The target was 8-oxo-dGTP diphosphatase from Legionellaceae.

Target sequence: MKVAIAVIYNSEQQILITKRAAHIPHGGFWEFPGGKLESHETPEAALLREIKEEVGLDVIQYDFLSQIDEPREKDTLSLFVFLIHQFHGEAKRLESQADLMWVKPHELRQFQFPATNQSILTWIDEHFSSKIDNRAC

Starting minibinder sequence: QRRRRLIRLYRRRRRRLIMQLAILKQGYKNAMSGEGIELMSPSQKKQYKAAKKDPKGFERKYRKEKRRLKRLIRREERRERAARRR

The predicted pose of the binder on its target:
């Protein structure tokens, strides 16, 4: 199974997360915008479509960051992770999301995410949080 | 009031530079590994081609730009601290 995941980074250096509706499986958990690839769809086409459908943003600039493969019993779950660093529009809950927030990278640990998102959180910690050391100043 | 505006300016510049440094680091990793070349943006594909053609030169340019961004980040931090002393 292949999934496109958006790490959307705004001009205030915050990342967009959405909360799952309470009544669905793992309700109340937070997640990154994204979704499964459709038949014959490229990961980047899925990315642009899912972002528009879920939160209403028009992507202007993106970069591919990483592919995360997680083996499962019957197949491999492939997560195609993209950074979105320029977009038009205001983020809205256009599907059944219970909440939507812009959160600084170092504050993401305060939110509950599914186990499948832990690799993405680790990647964000390694590249975007306070790991950029200012102590030499 | 002018001081508050300057503090916000320097803080915003510092955060933007931190994002640029993170993109640079990830871009270097992707260009040197070649993983996901079909998924790369046009700019990333250009970096991949440069890295393949001259890996040592590409690494040297990366290290130079990385140091430049770190210096700029520290400069903006110093500016913010100086503005807060007023």
């Amino acid at each position: 199974m292949k999934v496109a995941i958006a790490v959307i980074y705004n001009s205030e250096q915050q990342i967009l997360i959405t909360k799952r509706a309470a009544h669905i499986p793992h309700g109340g958990f937070w997640e990154f915008p994204g979704g499964k690839l459709e038949s014959h769809e490229t990961p980047e086409a899925a990315l642009l479509r899912e972002i528009k459908e879920e939160v209403g943003l028009d992507v202007i600039q993106y970069d591919f960051l990483s592919q995360i493969d997680e083996p499962r019993e019957k197949d491999t779950l492939s997560l195609f992770v993209f950074l979105i660093h320029q977009f038009h529009g205001e983020a809205k809950r256009l599907e059944s999301q219970a909440d939507l927030m812009w959160v600084k990278p170092h504050e993401l640990r305060q939110f509950q995410f599914p186990a499948t998102n832990q690799s993405i959180l680790t990647w964000i910690d390694e590249h975007f949080s306070s790991k950029i050391d200012n102590r030499a100043c | 009031q002018r001081r508050r505006r300057l503090i916000r300016l320097y803080r915003r510049r510092r955060r933007r530079l931190i994002m640029q440094l993170a993109i640079l680091k990830q871009g270097y990793k992707n260009a040197m590994s070649g993983e996901g070349i079909e998924l790369m943006s046009p700019s990333q594909k250009k970096q991949y081609k440069a890295a393949k053609k001259d890996p040592k030169g590409f690494e040297r340019k990366y290290r130079k730009e990385k140091r430049r961004l770190k210096r700029l980040i520290r400069r903006e931090e110093r500016r913010e601290r100086a503005a807060r002393r007023r």

All structures and effects on binding were computed predictions, presumably sensible estimates, and none was measured.

## Step 1: Positions 18, 44 and 77

Ile18Leu, Gln44Ser and Glu77Gln left the design about as good a predicted binder as before. The substitutions lay in helices 1, 2 and 3, respectively. Neither version could be placed reliably on the target, so no contacts could be compared. The starting design remained the parent sequence.

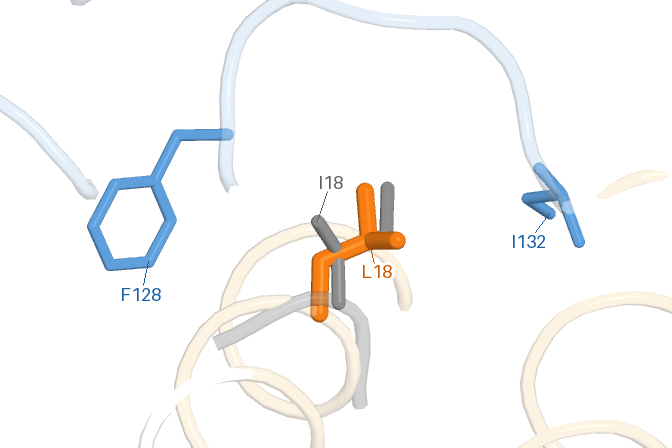
Ile18Leu is shown near target Phe128 and Ile132, with the old side chain gray, the new one orange and target residues blue. These views use one predicted model apiece and draw its polar contacts as dashes; the discussion ignores those that don't recur across predictions.

## Step 2: Positions 12, 23 and 26

With Arg12Ser, Ile23Asp and Gln26Leu, the binder was expected to bind less avidly. These substitutions made helix 1 less positive and moved a hydrophobic side chain along it, but neither version had a dependable binding mode to explain the decline. They were dropped.

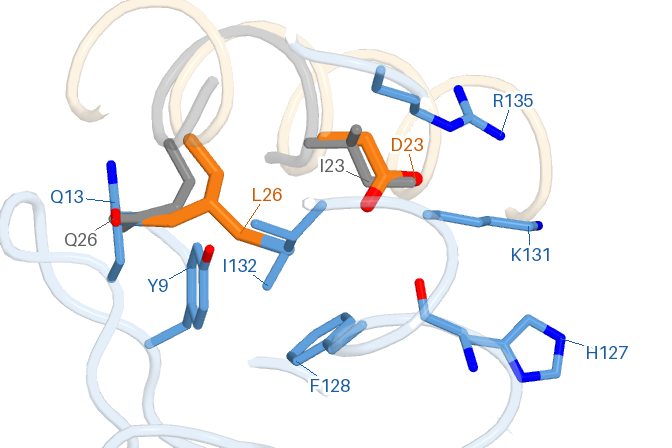
Gln26Leu and Ile23Asp are shown near target Tyr9, His127, Phe128 and Ile132, with the old binder superimposed on the new pose.

## Step 3: Position 15

The binder was modified through Arg15Phe, and its predicted affinity rose sharply. A well-defined complex emerged, with Phe15 of helix 1 resting against target Tyr9, Gln13 and Phe128. This largely aromatic patch probably accepted a neutral side chain more readily than a charged arginine. The variant became the parent sequence.

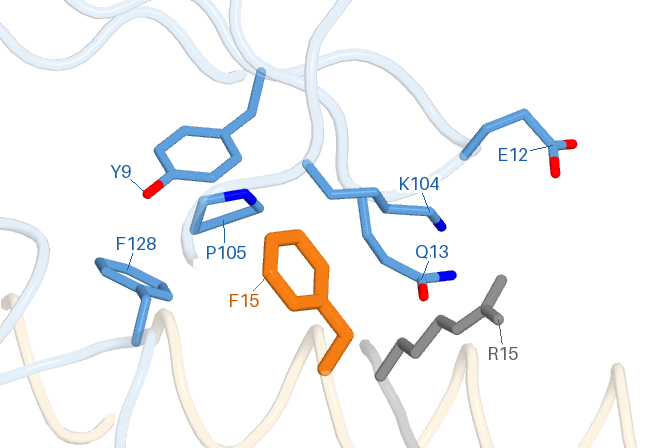
Arg15Phe is shown with target Tyr9, Glu12, Gln13 and Phe128.

## Step 4: Position 19

Met19Ser left the design a far weaker predicted binder. Met19, a turn further along helix 1, had reached into the patch formed by target Tyr9, Leu83, His85 and Phe128. Serine was presumably too short and polar to cover that surface, and the binder no longer docked convincingly. Methionine was retained.

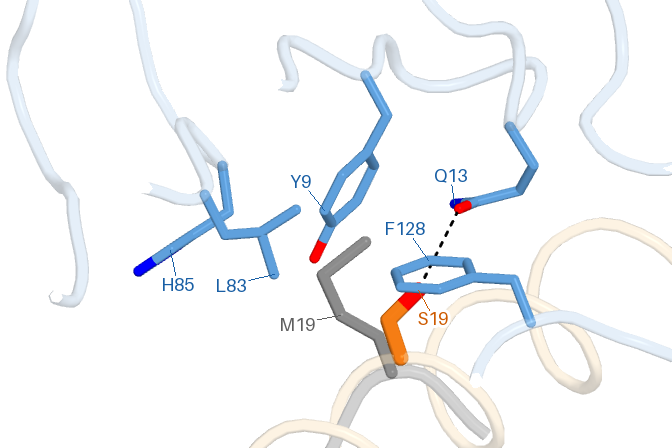
Met19Ser is shown with target Tyr9, Leu83, His85 and Phe128.

## Step 5: Positions 12 and 19

With Arg12Ile and Met19Phe, the binder was expected to bind much less avidly. Its placement became uncertain again. Isoleucine could not keep the salt bridge from Arg12 of helix 1 to target Glu12, and a rigid ring may have fitted poorly where methionine had lain among target Tyr9, Leu83, His85 and Phe128. Either could have been responsible, and neither was kept.

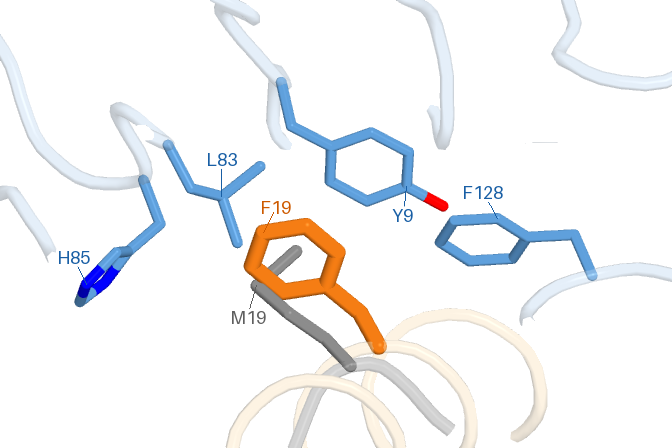
Met19Phe is shown among target Tyr9, Leu83, His85 and Phe128.

## Step 6: Positions 15 and 19

The binder was modified through Phe15Ser and Met19Leu, and its computed affinity rose. Ser15 traded packing against target Tyr9 and Phe128 for a hydrogen bond to Tyr9, while staying beside Gln13. Leu19 still met target Tyr9, His85 and Phe128, though not Leu83.

The binder also shifted. Its Ile23 reached target His85, its Lys25 met target His127, and its Asn30 hydrogen-bonded to the backbone of target Phe64, while its Ala22 left target Trp123. The gain may have come from this reseating of the helix and could not be assigned to either substitution alone. Both entered the parent sequence.

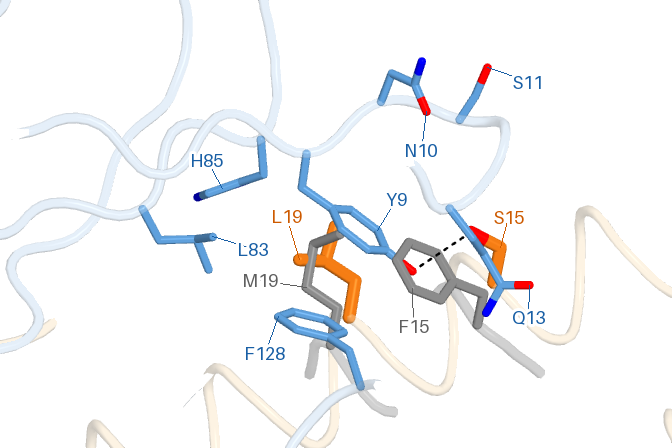
Met19Leu and Phe15Ser are shown with target Tyr9, Gln13, His85 and Phe128.

## Step 7: Positions 36 and 41

Gly36Val and Ser41Lys made the design a much weaker predicted binder. The original loop residues had only grazed target Phe64 and Asp63, respectively, yet the variant had no reliable placement. Such light contacts explained little, although a branched valine may have restricted the loop's shape. The pair was discarded.

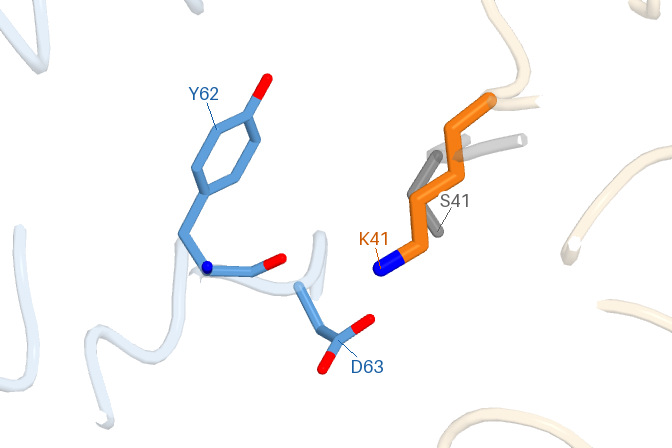
Ser41Lys is shown near target Tyr62 and Asp63, with the variant superimposed on the earlier design's pose.

## Step 8: Positions 14, 22 and 44

With Arg14Leu, Ala22Gly and Gln44Ile, the binder was modelled as binding far less avidly. No clear binding mode remained. Binder Arg14 had merely brushed target Gln13, whereas Ala22 had sat against target His127 and Phe128, and Gln44 had touched target Asp63 and hydrogen-bonded to the Phe64 backbone.

Glycine removed a packing methyl group and may have loosened helix 1, while isoleucine lacked glutamine's hydrogen-bonding amide. Both were plausible causes. The parent sequence stood.

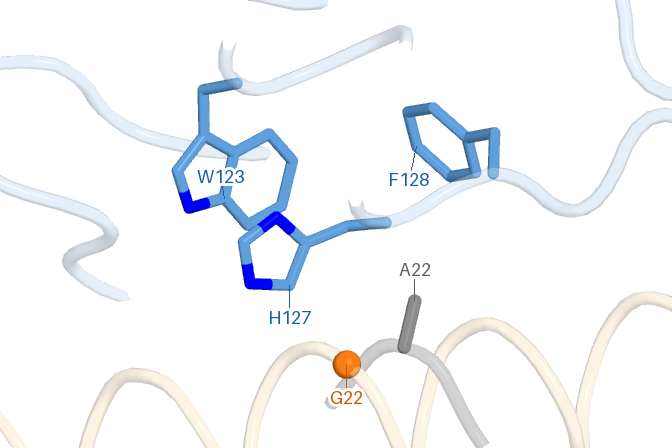
Ala22Gly is shown with target Trp123, His127 and Phe128.

## Step 9: Positions 36 and 70

The binder was altered through Gly36Asn and Lys70Leu, and its predicted affinity increased. Asn36 settled against target Phe64, which glycine had scarcely reached. In helix 3, Lys70 had leaned on target Ile132, but Leu70 only skimmed Ile132 and Asp133, and binder Ile73 also lost contact with Ile132. Fuller coverage of Phe64 may have outweighed those losses, though the substitutions were not tested separately. Both were carried forward.

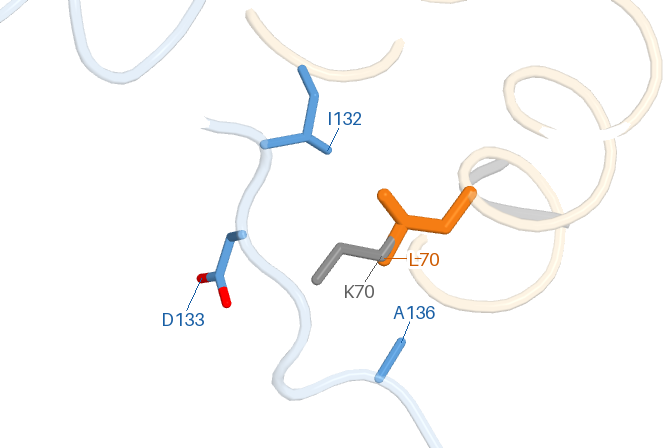
Lys70Leu is shown with target Ile132, Asp133 and Ala136.

## Step 10: Positions 15, 35 and 85

Ser15Phe, Glu35Lys and Arg85Ala left a far weaker binder in the prediction. Phe15 lay against target Tyr9 and Gln13 but lost serine's hydrogen bonds to Tyr9 and the Ser11 backbone. Binder Leu19 exchanged target Tyr9 for Leu83, while binder Ala22 and Ile23 gained target Trp123 and Leu83, respectively.

Neither loop position 35 nor position 85 in helix 3 touched the target consistently, before or after. The lost hydrogen bonds offered one explanation, but an indirect effect, such as the loop's charge reversal, was also possible. None was kept.

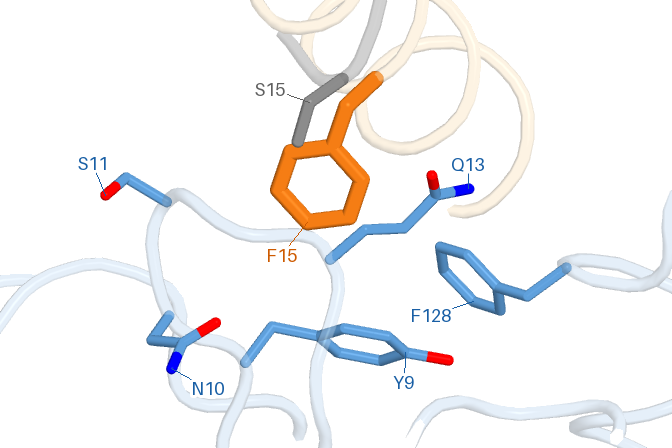
Ser15Phe is shown with target Tyr9, Ser11, Gln13 and Phe128.

## Step 11: Positions 19 and 66

With Leu19Val and Lys66Gln, the binder was expected to hold the target less avidly. Val19 kept target Tyr9 and His85 but lost Phe128, suggesting that it was too short to span the patch. In helix 3, Gln66 replaced a faint contact with target Arg135 by a hydrogen bond to the Asn134 backbone.

Despite some new packing elsewhere, binder Ser15 and Asn30 lost their hydrogen bonds to target Tyr9 and Phe64, and binder Leu39 parted from target Pro43. The parent sequence was unchanged.

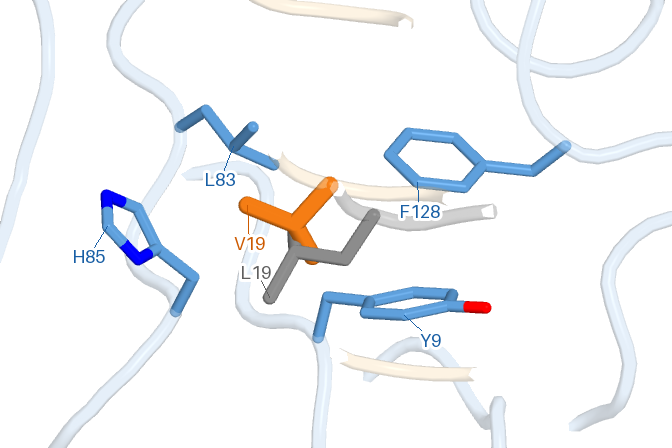
Leu19Val is shown with target Tyr9, Leu83, His85 and Phe128.

## Step 12: Positions 15, 37 and 40

The binder was modified through Ser15Phe, Ile37Val and Met40Phe, and its modelled affinity rose. In the loop, Phe40 pressed against target Phe64, which methionine had hardly touched, while position 37 still made no lasting contact. Phe15 gave up serine's bond to target Ser11, but hydrogen-bonded through its own backbone to target Tyr9 and lay against Glu12 and Gln13. Binder Ile23 gained target Leu83.

Since Ser15Phe had also been part of a large decline in step 10, the new aromatic pairing in the loop was an attractive but unproven explanation. All three joined the parent sequence.

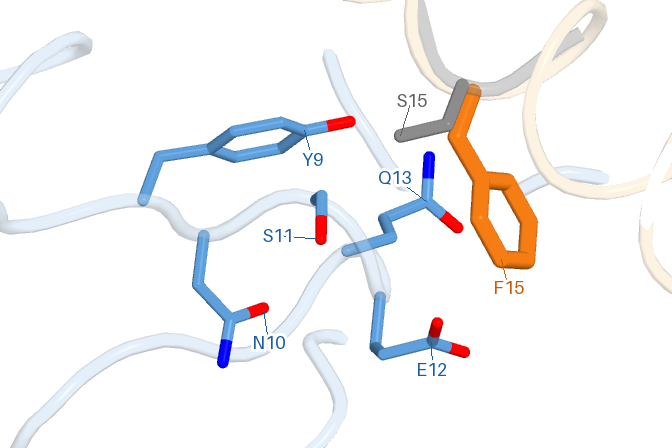
Ser15Phe is shown with target Tyr9, Ser11, Glu12 and Gln13.

## Step 13: Positions 36, 38 and 77

Asn36Val, Glu38Tyr and Glu77Arg left the design a much weaker predicted binder. Val36 still rested on target Phe64. Where neither glutamate had made steady contact, Tyr38 now grazed target Glu44, Gln67 and Phe80, and Arg77 formed a salt bridge with target Asp133.

These contacts did not explain the loss. Valine at 36 had again accompanied a steep drop, hinting that branching close to the backbone suited the loop poorly. The variant was set aside.

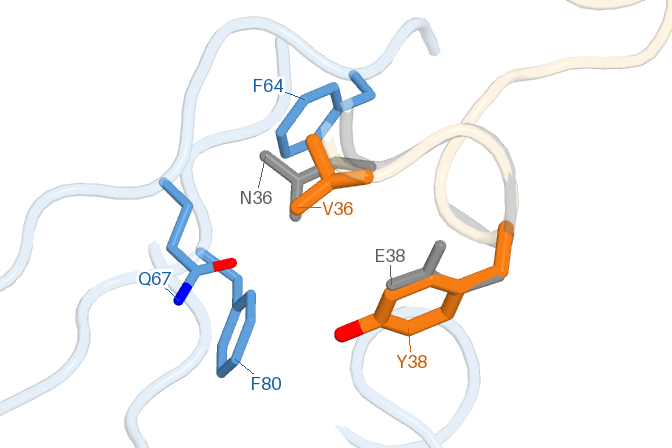
Asn36Val and Glu38Tyr are shown with target Phe64, Gln67 and Phe80.

## Step 14: Positions 18 and 36

With Ile18Leu and Asn36Gly, the binder was predicted to bind far less avidly. Leu18 met target Phe128 as isoleucine had, but Gly36 nearly lost touch with target Phe64. Binder Phe15 moved its packing from target Glu12 to Tyr9 and Phe128, and the backbone of binder Arg11 hydrogen-bonded to target Gln13.

Together with step 9, this suggested a useful role for Asn36, although a cost from leucine's different shape was not excluded. Both substitutions were dropped.

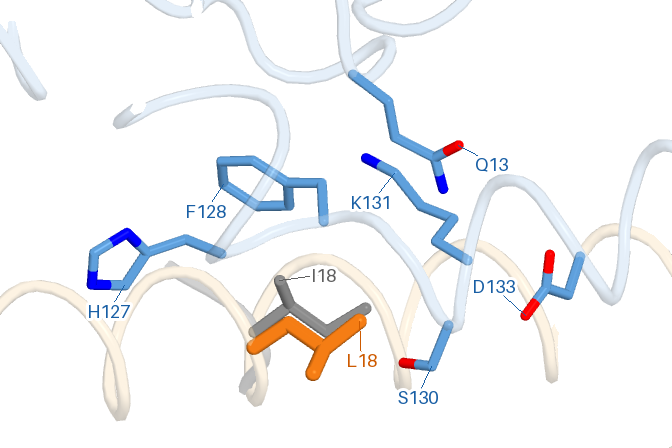
Ile18Leu is shown with target Gln13, His127 and Phe128.

## Step 15: Positions 15 and 26

The binder was altered through Phe15Ala and Gln26Glu, and its computed affinity fell. Ala15 retained only target Gln13, losing Tyr9 and Glu12. In helix 1, Gln26 had hydrogen-bonded to target Trp123 and the Leu65 backbone. Glu26 still lay against both but bonded to target His127 instead, perhaps because a carboxylate cannot donate hydrogen bonds as an amide does.

Binder Lys25 also lost target His127, and binder Leu19 exchanged target His85 for Leu83. Either substitution could have contributed, and neither was retained.

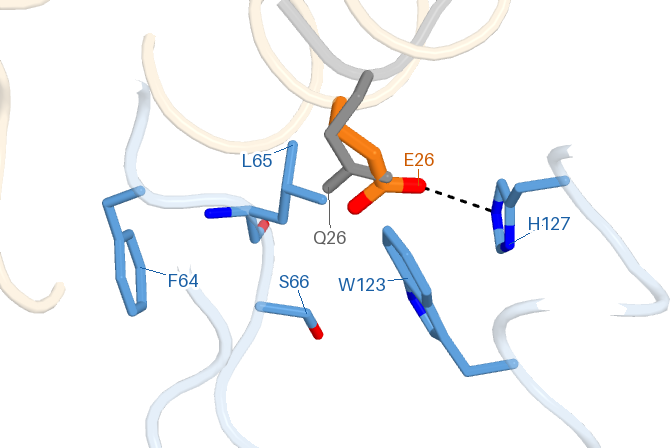
Gln26Glu is shown with target Leu65, Trp123 and His127.

## Step 16: Position 15

Phe15Val left the design a roughly equal predicted binder. Val15 preserved the backbone hydrogen bond to target Tyr9 and the contact with Gln13, and leaned on Tyr9 in place of Glu12. Binder Arg12 lost its salt bridge to target Glu12, while binder Lys66 gained a hydrogen bond to the backbone of target Cys137. An aromatic ring thus seemed dispensable at 15, but without a gain the parent sequence kept phenylalanine.

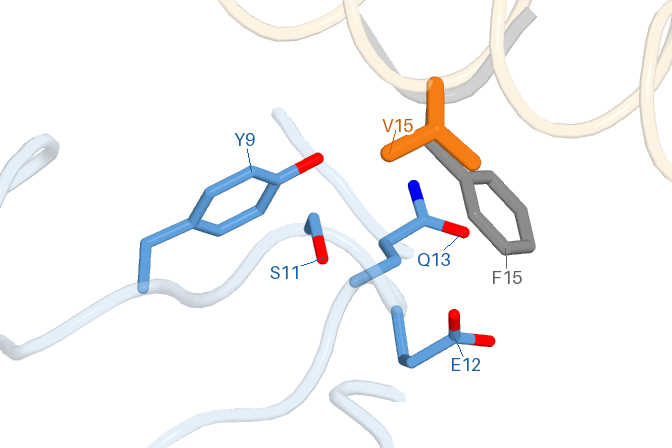
Phe15Val is shown with target Tyr9, Ser11, Glu12 and Gln13.

## Step 17: Positions 40 and 44

With Phe40Arg and Gln44Phe, the binder was expected to bind much less avidly. Arg40 left target Phe64 and only brushed target Glu44, Gln67 and Phe80. In helix 2, Phe44 just grazed target Phe64, whereas glutamine had lain against Asp63 and Phe64 and hydrogen-bonded to the latter's backbone.

The binder shifted, rearranging the contacts of helix 1, and its Asn30 also lost a bond to that backbone. The loosened hold around target Phe64 probably accounted for the decline. The pair was discarded.

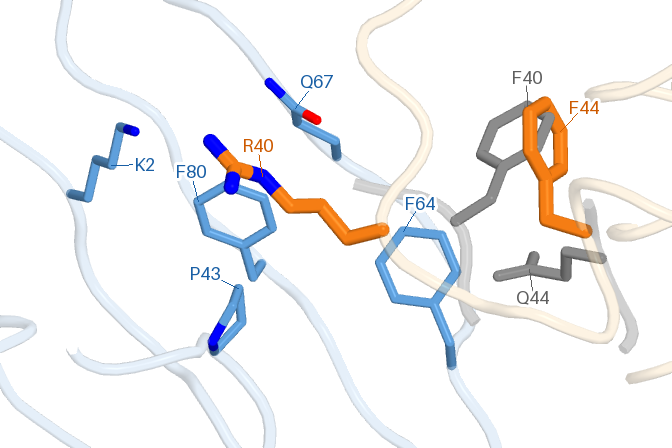
Phe40Arg and Gln44Phe are shown near target Pro43, Phe64, Gln67 and Phe80, with the old binder superimposed on the new pose.

## The resulting design

The best design was the one from step 12, which differed from the start by Arg15Phe, Met19Leu, Gly36Asn, Ile37Val, Met40Phe and Lys70Leu. It was predicted to bind far better than the start, with a confidently modelled interface.

Final sequence: QRRRRLIRLYRRRRFRLILQLAILKQGYKNAMSGENVELFSPSQKKQYKAAKKDPKGFERKYRKEKRRLLRLIRREERRERAARRR

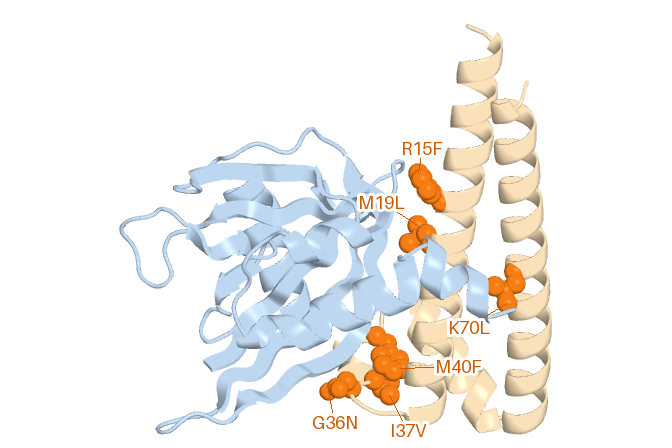
The whole final complex is shown with the target pale blue, the binder pale orange and the side chains that differ from the start as orange spheres.

## What the predictions favored

The predictions favored a nonpolar face on helix 1, with binder Ile18, Leu19, Ala22 and Ile23 covering target Tyr9, Leu83, His85, His127 and Phe128. Position 19 appeared to need a nonaromatic hydrophobic side chain with the reach of leucine or methionine. Position 15 was more tolerant: phenylalanine and valine served about equally, and serine appeared in an improved design. Binder Arg12 paired with target Glu12, although that bridge did not seem essential.

They also favored enclosing target Phe64 with binder Asn36, Leu39 and an aromatic Phe40, while amide side chains at binder positions 26, 30 and 44 hydrogen-bonded to the backbone of the target strand at Phe64 and Leu65. These preferences were inferred from contacts and combined substitutions.

The clearest choices to avoid in the binder, each isolated by a single substitution, were arginine at 15 and serine at 19. Less directly, the predictions disfavored valine or phenylalanine at 19, glycine at 22, glutamate at 26, glycine or valine at 36, arginine at 40, and hydrophobic replacements for Gln44.